A histidine near the end of a helix marks one edge of the binding site on the target, a putative ADA regulatory protein from Lactobacillales. The starting binder, a nanobody, meets this residue with both CDR1 and CDR2.

Target sequence: MSNHVWVTEIDYVLNQHYAENITLDELAARVHGSKSHLRHVYKAQTGITPQQKLVTIRLSHAEHQLTNSSHSVAQIGRAVGIPNTAYFIKLFKKHYGVSPLQYRLAN

Starting nanobody, numbered sequentially along the chain: QVQLAESGGGLVQPGGSLRLSCSASGGLSRIALVGWYRQAPGKQRELVASIFLLDGDDTNYADSVKGRFTISRDNVEKRVYLEMNNLKPEDTAVYYCNALRGNVNYWGQGTQVTVSS

Structure prediction before any mutation:
């Protein structure tokens, strides 16, 4: 399987299953490759690991829920696959510059 | 909408150095990843270096530039730099800044780097 096809297949899986507990073993199985090769190829092509990409996808969905629902910050973190609320708030603030609650109130 | 601006390109002799700069409108806030790509005439655009900004400033380099290029960020001016040392003619290309914000990639206009004796 070519490196371009691997990245496309990994991105598809990450986007379809972002809220689930996706492991490198599961990703490797879907593309019929080894974990180390998959991680290396993905990072060489995209600049980040599949797990780092997954975090960006989860935060994007969290941002959408903050502006389009009344779910609590904790509920949103769980719904997008980042169930540790303190960690979710840290990542969101790092990415968006403000806490999830501040983001909701400003938007 | 993120607007990216590259600077620092130019003509340099083999063995020389250049430092590229990428600035983002609104700074680096909401940007998960900044990458430098390059495209030489007749070739596909390739990733040269990247820095993941969400956790730990994780960097990545193409094998062809390891040990010669360094990607970094300036928290005060909210810029990302590509420091290119020991430049070779094969590094000649248009260099593009790319930023991932949410799930959307934004591209700068590119800056020409020419390494020629």
């Amino acid at each position: 399987m070519s490196n371009h096809v691997w990245v496309t297949e990994i991105d598809y899986v990450l986007n379809q299953h972002y809220a689930e507990n996706i492991t490198l073993d599961e990703l490797a199985a879907r593309v019929h490759g080894s974990k180390s090769h998959l991680r290396h190829v993905y990072k060489a092509q995209t600049g980040i690991t599949p797990q780092q990409k997954l975090v960006t996808i989860r935060l994007s969905h969290a941002e959408h829920q903050l502006t389009n629902s009344s779910h609590s910050v904790a509920q949103i973190g769980r719904a997008v696959g980042i169930p540790n609320t303190a960690y979710f708030i840290k990542l969101f603030k790092k990415h968006y510059g403000v806490s999830p609650l501040q983001y909701r109130l400003a938007n | 909408q993120v607007q990216l601006a590259e600077s620092g390109g130019g003509l340099v002799q083999p063995g020389g150095s250049l430092r590229l700069s990428c600035s983002a409108s609104g700074g680096l806030s909401r940007i998960a990843l900044v990458g430098w790509y390059r495209q030489a005439p007749g070739k596909q655009r390739e990733l040269v270096a990247s820095i993941f900004l969400l956790d730990g400033d994780d960097t990545n380099y193409a094998d062809s530039v390891k040990g010669r290029f360094t990607i970094s960020r300036d928290n005060v001016e909210k810029r990302v730099y590509l420091e290119m040392n020991n430049l070779k003619p094969e590094d000649t290309a248009v260099y593009y800044c790319n930023a991932l914000r949410g799930n959307v990639n934004y591209w700068g206009q590119g800056t020409q780097v020419t390494v020629s004796s």

That histidine, target H95, forms a backbone hydrogen bond with CDR1. CDR2 also spans target K43, G47, I48, Q52, T56 and L59, while CDR3 rests on target T56 and I57. All structures and binding outcomes here are computed predictions, not measurements.

## Step 1: S29->R

Binder S29 in CDR1 grazes target H95 and Y96. Arginine is predicted to be neutral, so the starting design remains the running best. R29 lies against target G97 and binder D55 reaches target L91, without evident benefit.

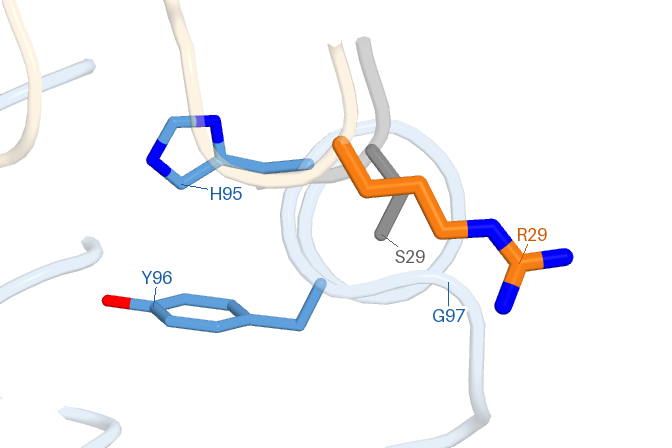
S29->R near target H95, Y96 and G97, with the old side chain gray, the new one orange and target residues blue. Only one of the repeated predictions is pictured each time, with dashes for its possible hydrogen bonds; the text goes by what most predictions agree on, which may be fewer bonds.

## Step 2: S50->H and F52->W

In CDR2, S50 hydrogen-bonds to the target G47 backbone, and F52 covers target I48, Q52 and T56. Enlarging both is expected to reduce affinity sharply. No reliable complex emerges, possibly because this patch lacks room for the larger rings.

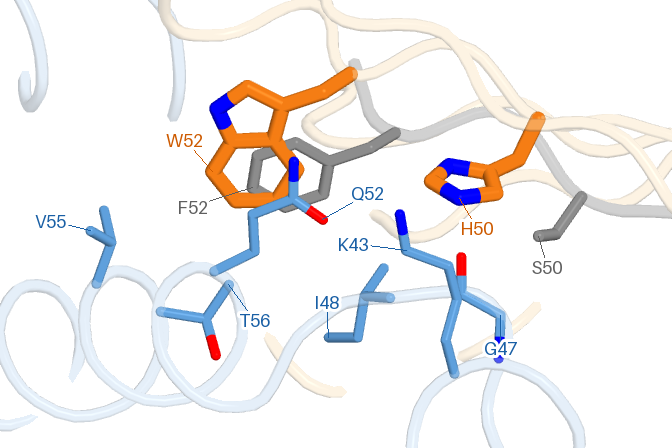
S50->H and F52->W with target G47, I48, Q52 and T56.

## Step 3: S29->G

This change removes the binder side chain that skims target H95 and Y96. Predicted affinity is essentially unchanged, and serine stays. G29 still brushes target H95, suggesting that the serine contributes little in this design.

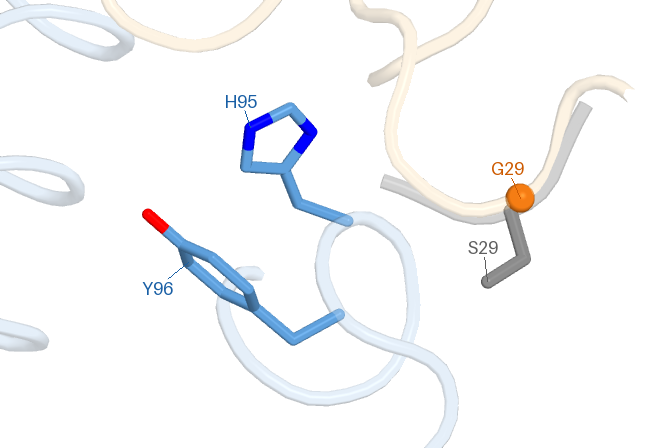
S29->G beside target H95 and Y96.

## Step 4: L100->Y and G102->S

In CDR3, L100 rests on target T56, while G102 lightly touches target T56 and H95. The pair is predicted to be deleterious and is dropped. Y100 contacts target K53 and T56, S102 grazes target S60, and binder A32 meets target T56. These contacts do not explain the loss.

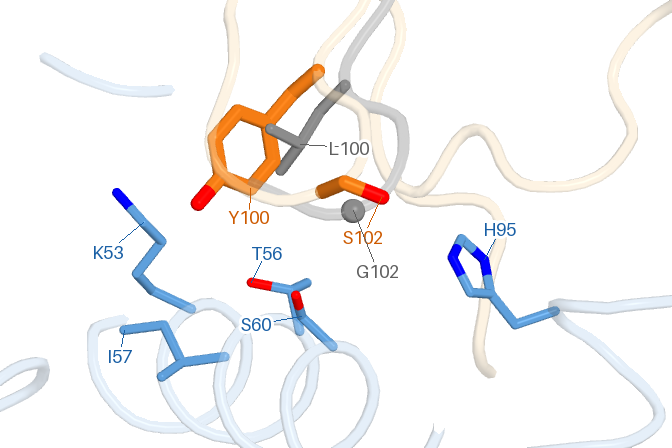
L100->Y and G102->S with target K53, T56, S60 and H95.

## Step 5: G102->I

Binder G102, marginally in contact with target T56 and H95, gains a branched hydrophobic side chain. The predicted effect is neutral, and glycine is retained. I102 finds no stable partner, although binder D55 engages target Y87 and L91, and binder N103 hydrogen-bonds to target T56.

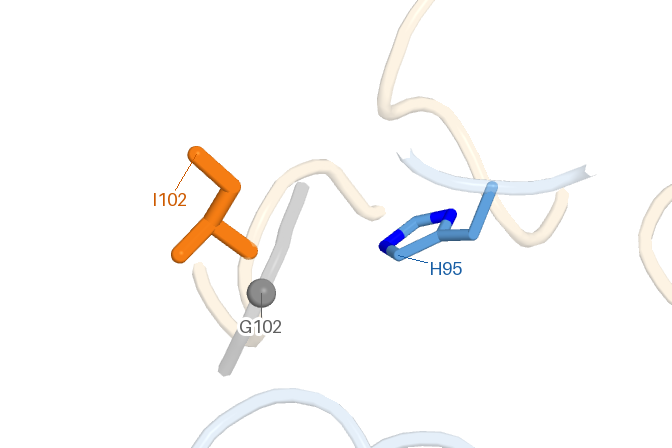
G102->I with target H95.

## Step 6: L54->D

L54 in CDR2 sits against target L59 and H95. Aspartate is predicted to be strongly deleterious. The binder can no longer be placed with confidence, probably because burying a carboxylate on a largely nonpolar patch strips away its water without compensation.

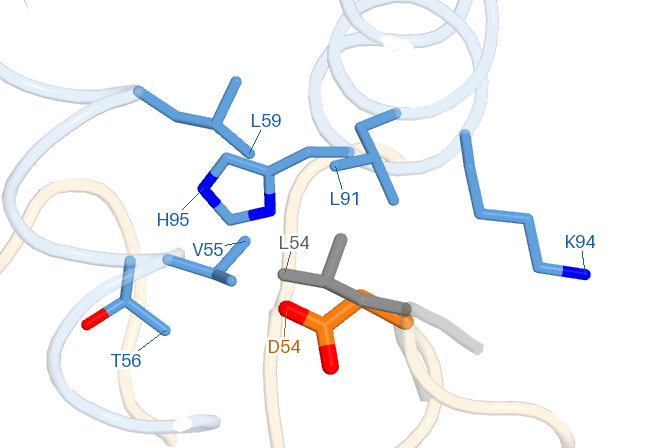
L54->D, overlaid on the earlier pose, with target V55, L59, L91 and H95.

## Step 7: R30->M and L100->I

R30 in CDR1 pairs backbone to backbone with target H95 and leans on target Y96; binder L100 contacts target T56. Together the changes are expected to reduce affinity greatly. The model yields no dependable binding mode, so contacts cannot show which change is responsible.

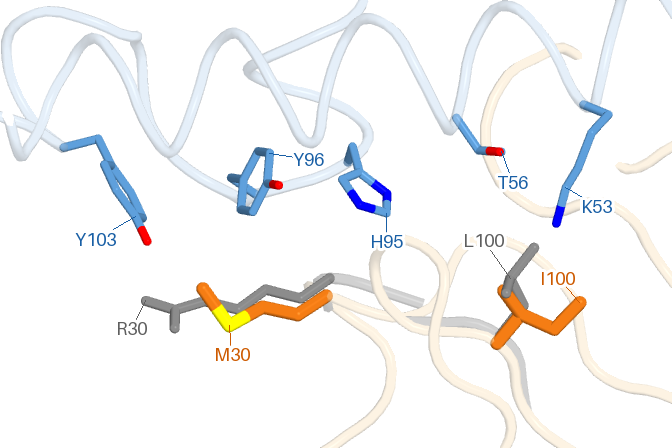
R30->M and L100->I with target K53, T56, H95 and Y96.

## Step 8: R30->G and D58->E

Binder R30 loses the side chain that lies on target Y96. In CDR2, D58, which forms a salt bridge with target K43 and a hydrogen bond with target Q52, is lengthened. The pair is expected to enhance affinity and becomes the running best.

E58 preserves both interactions, while G30 keeps the backbone pairing and hydrogen-bonds further to target H95. Binder S29 now bonds to the target Y96 backbone, and binder A32 and L100 meet target T56 and K53, respectively. Glycine may let CDR1 settle closer, but neither change is tested alone.

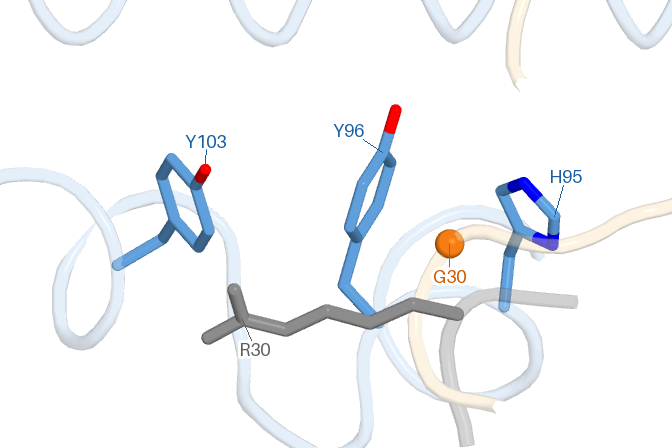
R30->G beside target H95 and Y96.

## Step 9: L100->V and G102->E

Binder L100 now lies against target K53, and G102 skirts target K53, T56 and S60. A large loss of affinity is predicted. The shorter V100 scarcely reaches target K53, and E102 sits near the like-charged target E63. Lost packing and repulsion may both contribute.

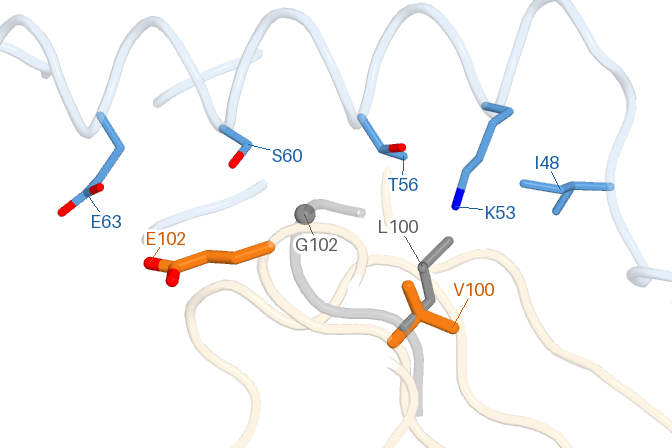
L100->V and G102->E with target K53, T56, S60 and E63.

## Step 10: S29->I and I31->Q

In CDR1, S29 hydrogen-bonds to the target Y96 backbone and I31 grazes target H95. The combination is predicted to be neutral and is not kept. I29 has no lasting contact, and Q31 remains peripheral. Hydrogen bonds from binder G30 and S50 are lost, perhaps offset by new contacts with target Q45, G47 and T56.

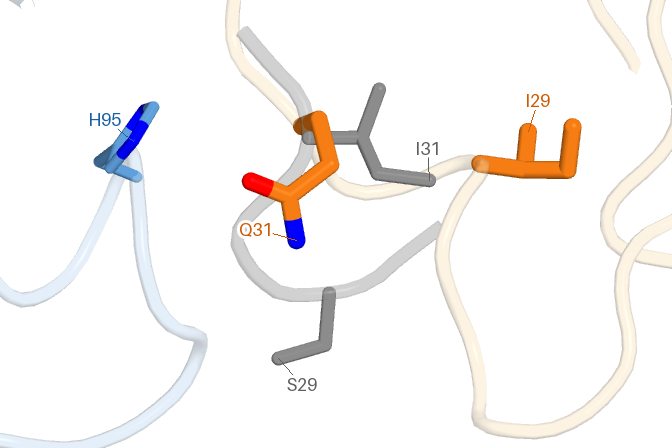
S29->I and I31->Q near target H95, with the old binder overlaid on the new pose.

## Step 11: L100->I

Binder L100, resting on target K53, is exchanged for its isomer. This alone is expected to reduce affinity severely. I100 hardly reaches target K53, suggesting that branching next to the backbone fits poorly here. The same feature could account for the losses in steps 7 and 9.

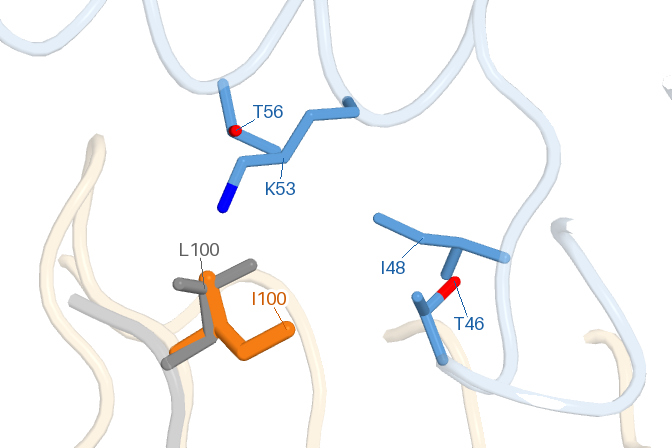
L100->I with target I48, K53 and T56.

## Step 12: L33->E and L54->W

L33 in CDR1 contacts target I48, while binder L54 nestles among target V55, L59, L91 and H95. Replacing both is predicted to be highly deleterious, and no credible complex results. A charge beside target I48, an oversized ring at binder position 54, or both may be the cause.

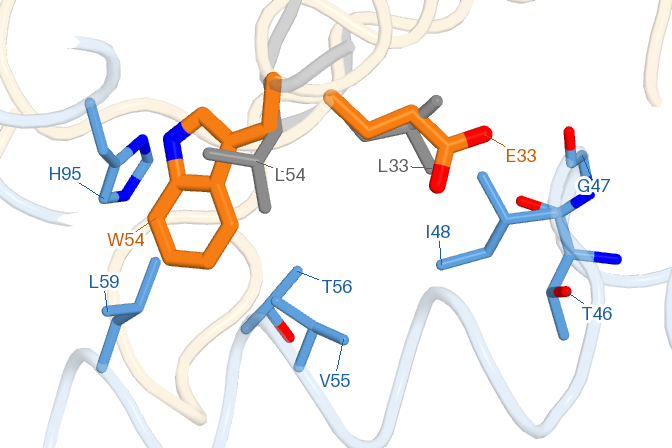
L33->E and L54->W, overlaid on the earlier pose, with target I48, V55, L59 and H95.

## Step 13: I31->Q and A32->Q

Binder I31 brushes target H95, and its neighbor A32 sits on target T56. The glutamines are expected to reduce affinity. Q32 still meets target T56, but Q31 has no steady partner. Despite new contacts elsewhere, hydrogen bonds to the target G47, H95 and Y96 backbones disappear, so extra bulk may displace CDR1.

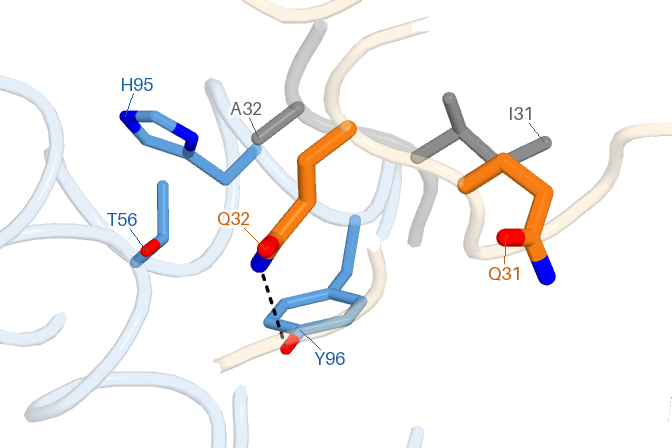
I31->Q and A32->Q with target T56, H95 and Y96.

## Step 14: A32->R and G56->D

Binder A32 abuts target T56, and G56 in CDR2 just reaches target K94. The prediction for this pair is strongly deleterious, with no trustworthy pose. Crowding at binder position 32 would agree with step 13, although losing a flexible glycine could also matter.

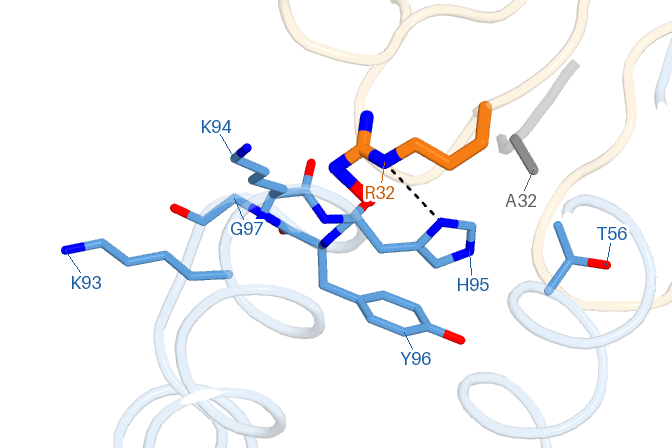
A32->R with target T56, K94 and H95.

## Step 15: G102->D and N103->Y

In CDR3, G102 skims target K53, T56 and S60, and N103 hydrogen-bonds to target N15. These changes are predicted to be deleterious, leaving the step 8 design as the running best. D102 grazes target S60 and Y96, binder Y103 lies across target N15, I57 and S60, and binder L54 leaves target V55. The added packing may not repay the lost hydrogen bond and the new charge.

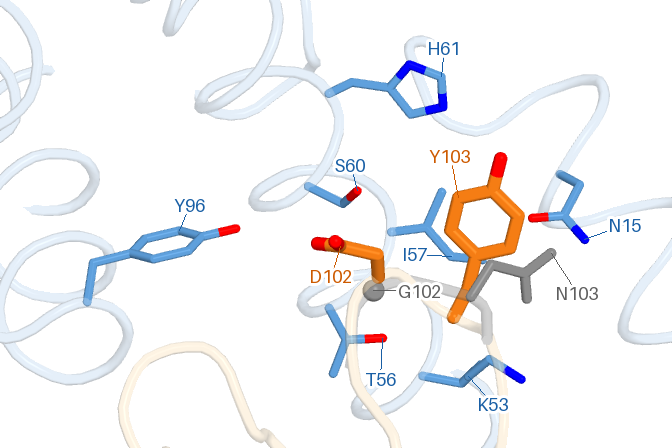
G102->D and N103->Y with target N15, I57, S60 and Y96.

## Step 16: D55->G

D55 in CDR2 forms a salt bridge with target K94. Glycine is predicted to be beneficial and is carried forward. G55 makes no persistent contact, so the contacts do not explain the gain. An exposed salt bridge may be worth little, and glycine may ease the turn beside binder L54.

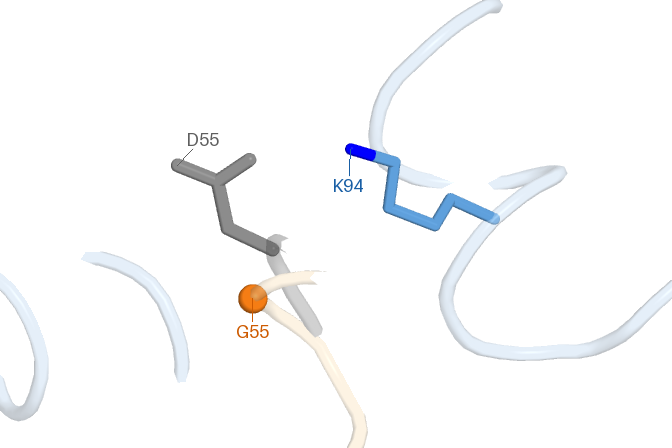
D55->G beside target K94.

## Step 17: F52->Y and L54->I

Binder F52 covers target I48, Q52 and T56, and L54 contacts target V55, L59 and H95. Affinity is expected to stay about the same, so the running best stands. Y52 retains target I48 and Q52, while I54 retains only target H95. New contacts from binder L33 to target G47 and binder N103 to target K53 may compensate.

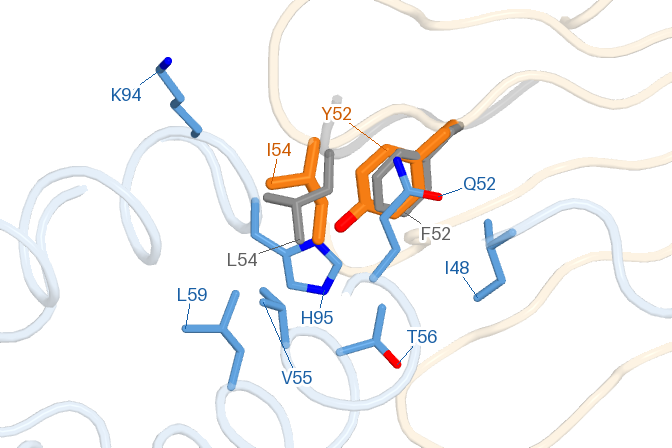
F52->Y and L54->I with target I48, Q52, L59 and H95.

## Step 18: S29->N and L33->A

Binder S29 bonds to the target Y96 backbone, and L33 leans on target I48. The pair is expected to enhance affinity and joins the running best. N29 rests against target Y96, A33 only brushes target I48, and binder S50 closes onto target G47. Binder G30 loses its additional bond to target H95. A smaller residue 33 may let CDR2 approach more closely, but the credit cannot be divided.

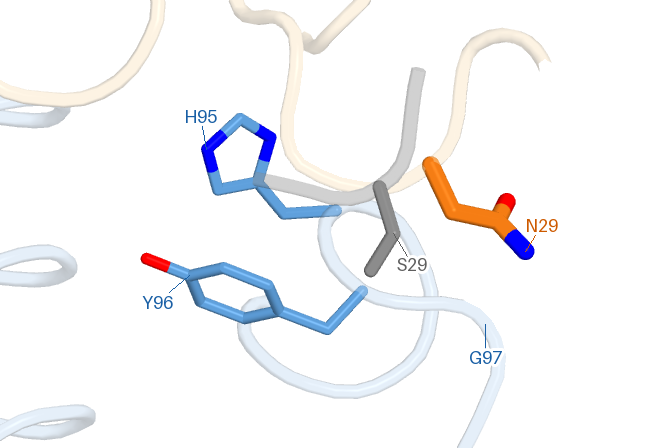
S29->N near target H95, Y96 and G97.

## Step 19: L54->I

Binder L54 now touches target L59, L91, K94 and H95. Isoleucine is predicted to be beneficial and is kept. I54 trades target K94 for the nonpolar V55, and binder L100 replaces F52 against target T56. Isoleucine plausibly fits this hydrophobic patch better here; the neutral result in step 17 may reflect the accompanying F52->Y or the earlier CDR1.

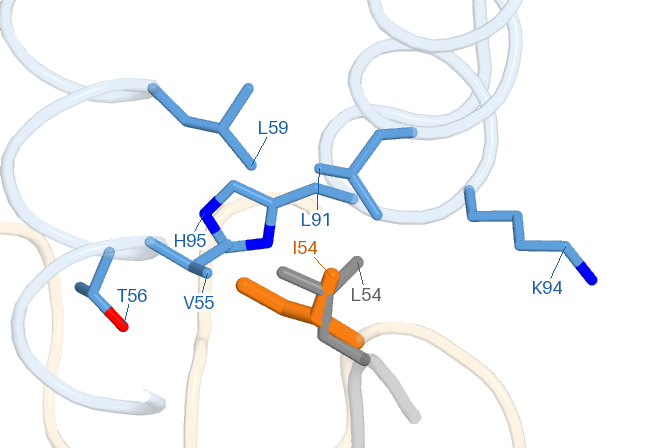
L54->I with target V55, L59, L91, K94 and H95.

## What the predictions favor

The best design overall carries S29->N, R30->G, L33->A, L54->I, D55->G and D58->E. Its interface is modelled with confidence, and it is predicted to bind far better than the starting nanobody.

Final sequence: QVQLAESGGGLVQPGGSLRLSCSASGGLNGIAAVGWYRQAPGKQRELVASIFLIGGDETNYADSVKGRFTISRDNVEKRVYLEMNNLKPEDTAVYYCNALRGNVNYWGQGTQVTVSS

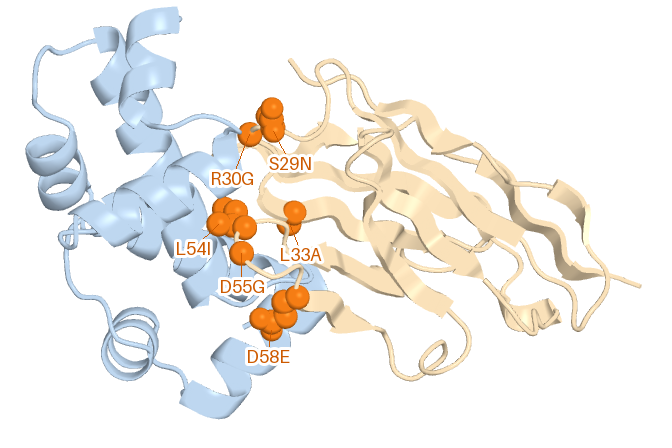
The final complex, with the target pale blue, the binder pale orange and side chains that differ from the start as orange spheres.

The predictions favor a hydrophobic center with closely matched shapes. Binder position 54 suits a medium aliphatic side chain against target V55, L59, L91 and H95. Position 52 suits a phenylalanine-sized ring over target I48 and Q52, and position 100 suits leucine near target K53 and T56.

Polar contacts surround this center: binder G30, Y37 and S50 bond to the target backbone at H95, Q45 and G47, while binder E58, R101 and N103 pair with target Q52, E63 and N15. Small residues are favored at binder positions 30, 32, 33 and 55, although only the change at 55 is tested alone. Position 29 tolerates varied side chains.

On the binder, the predictions most clearly disfavor aspartate at 54 and isoleucine at 100. Paired changes also argue, less directly, against valine at 100, acids at 33 and 102, and bulkier residues at 32, 50, 52 and 54.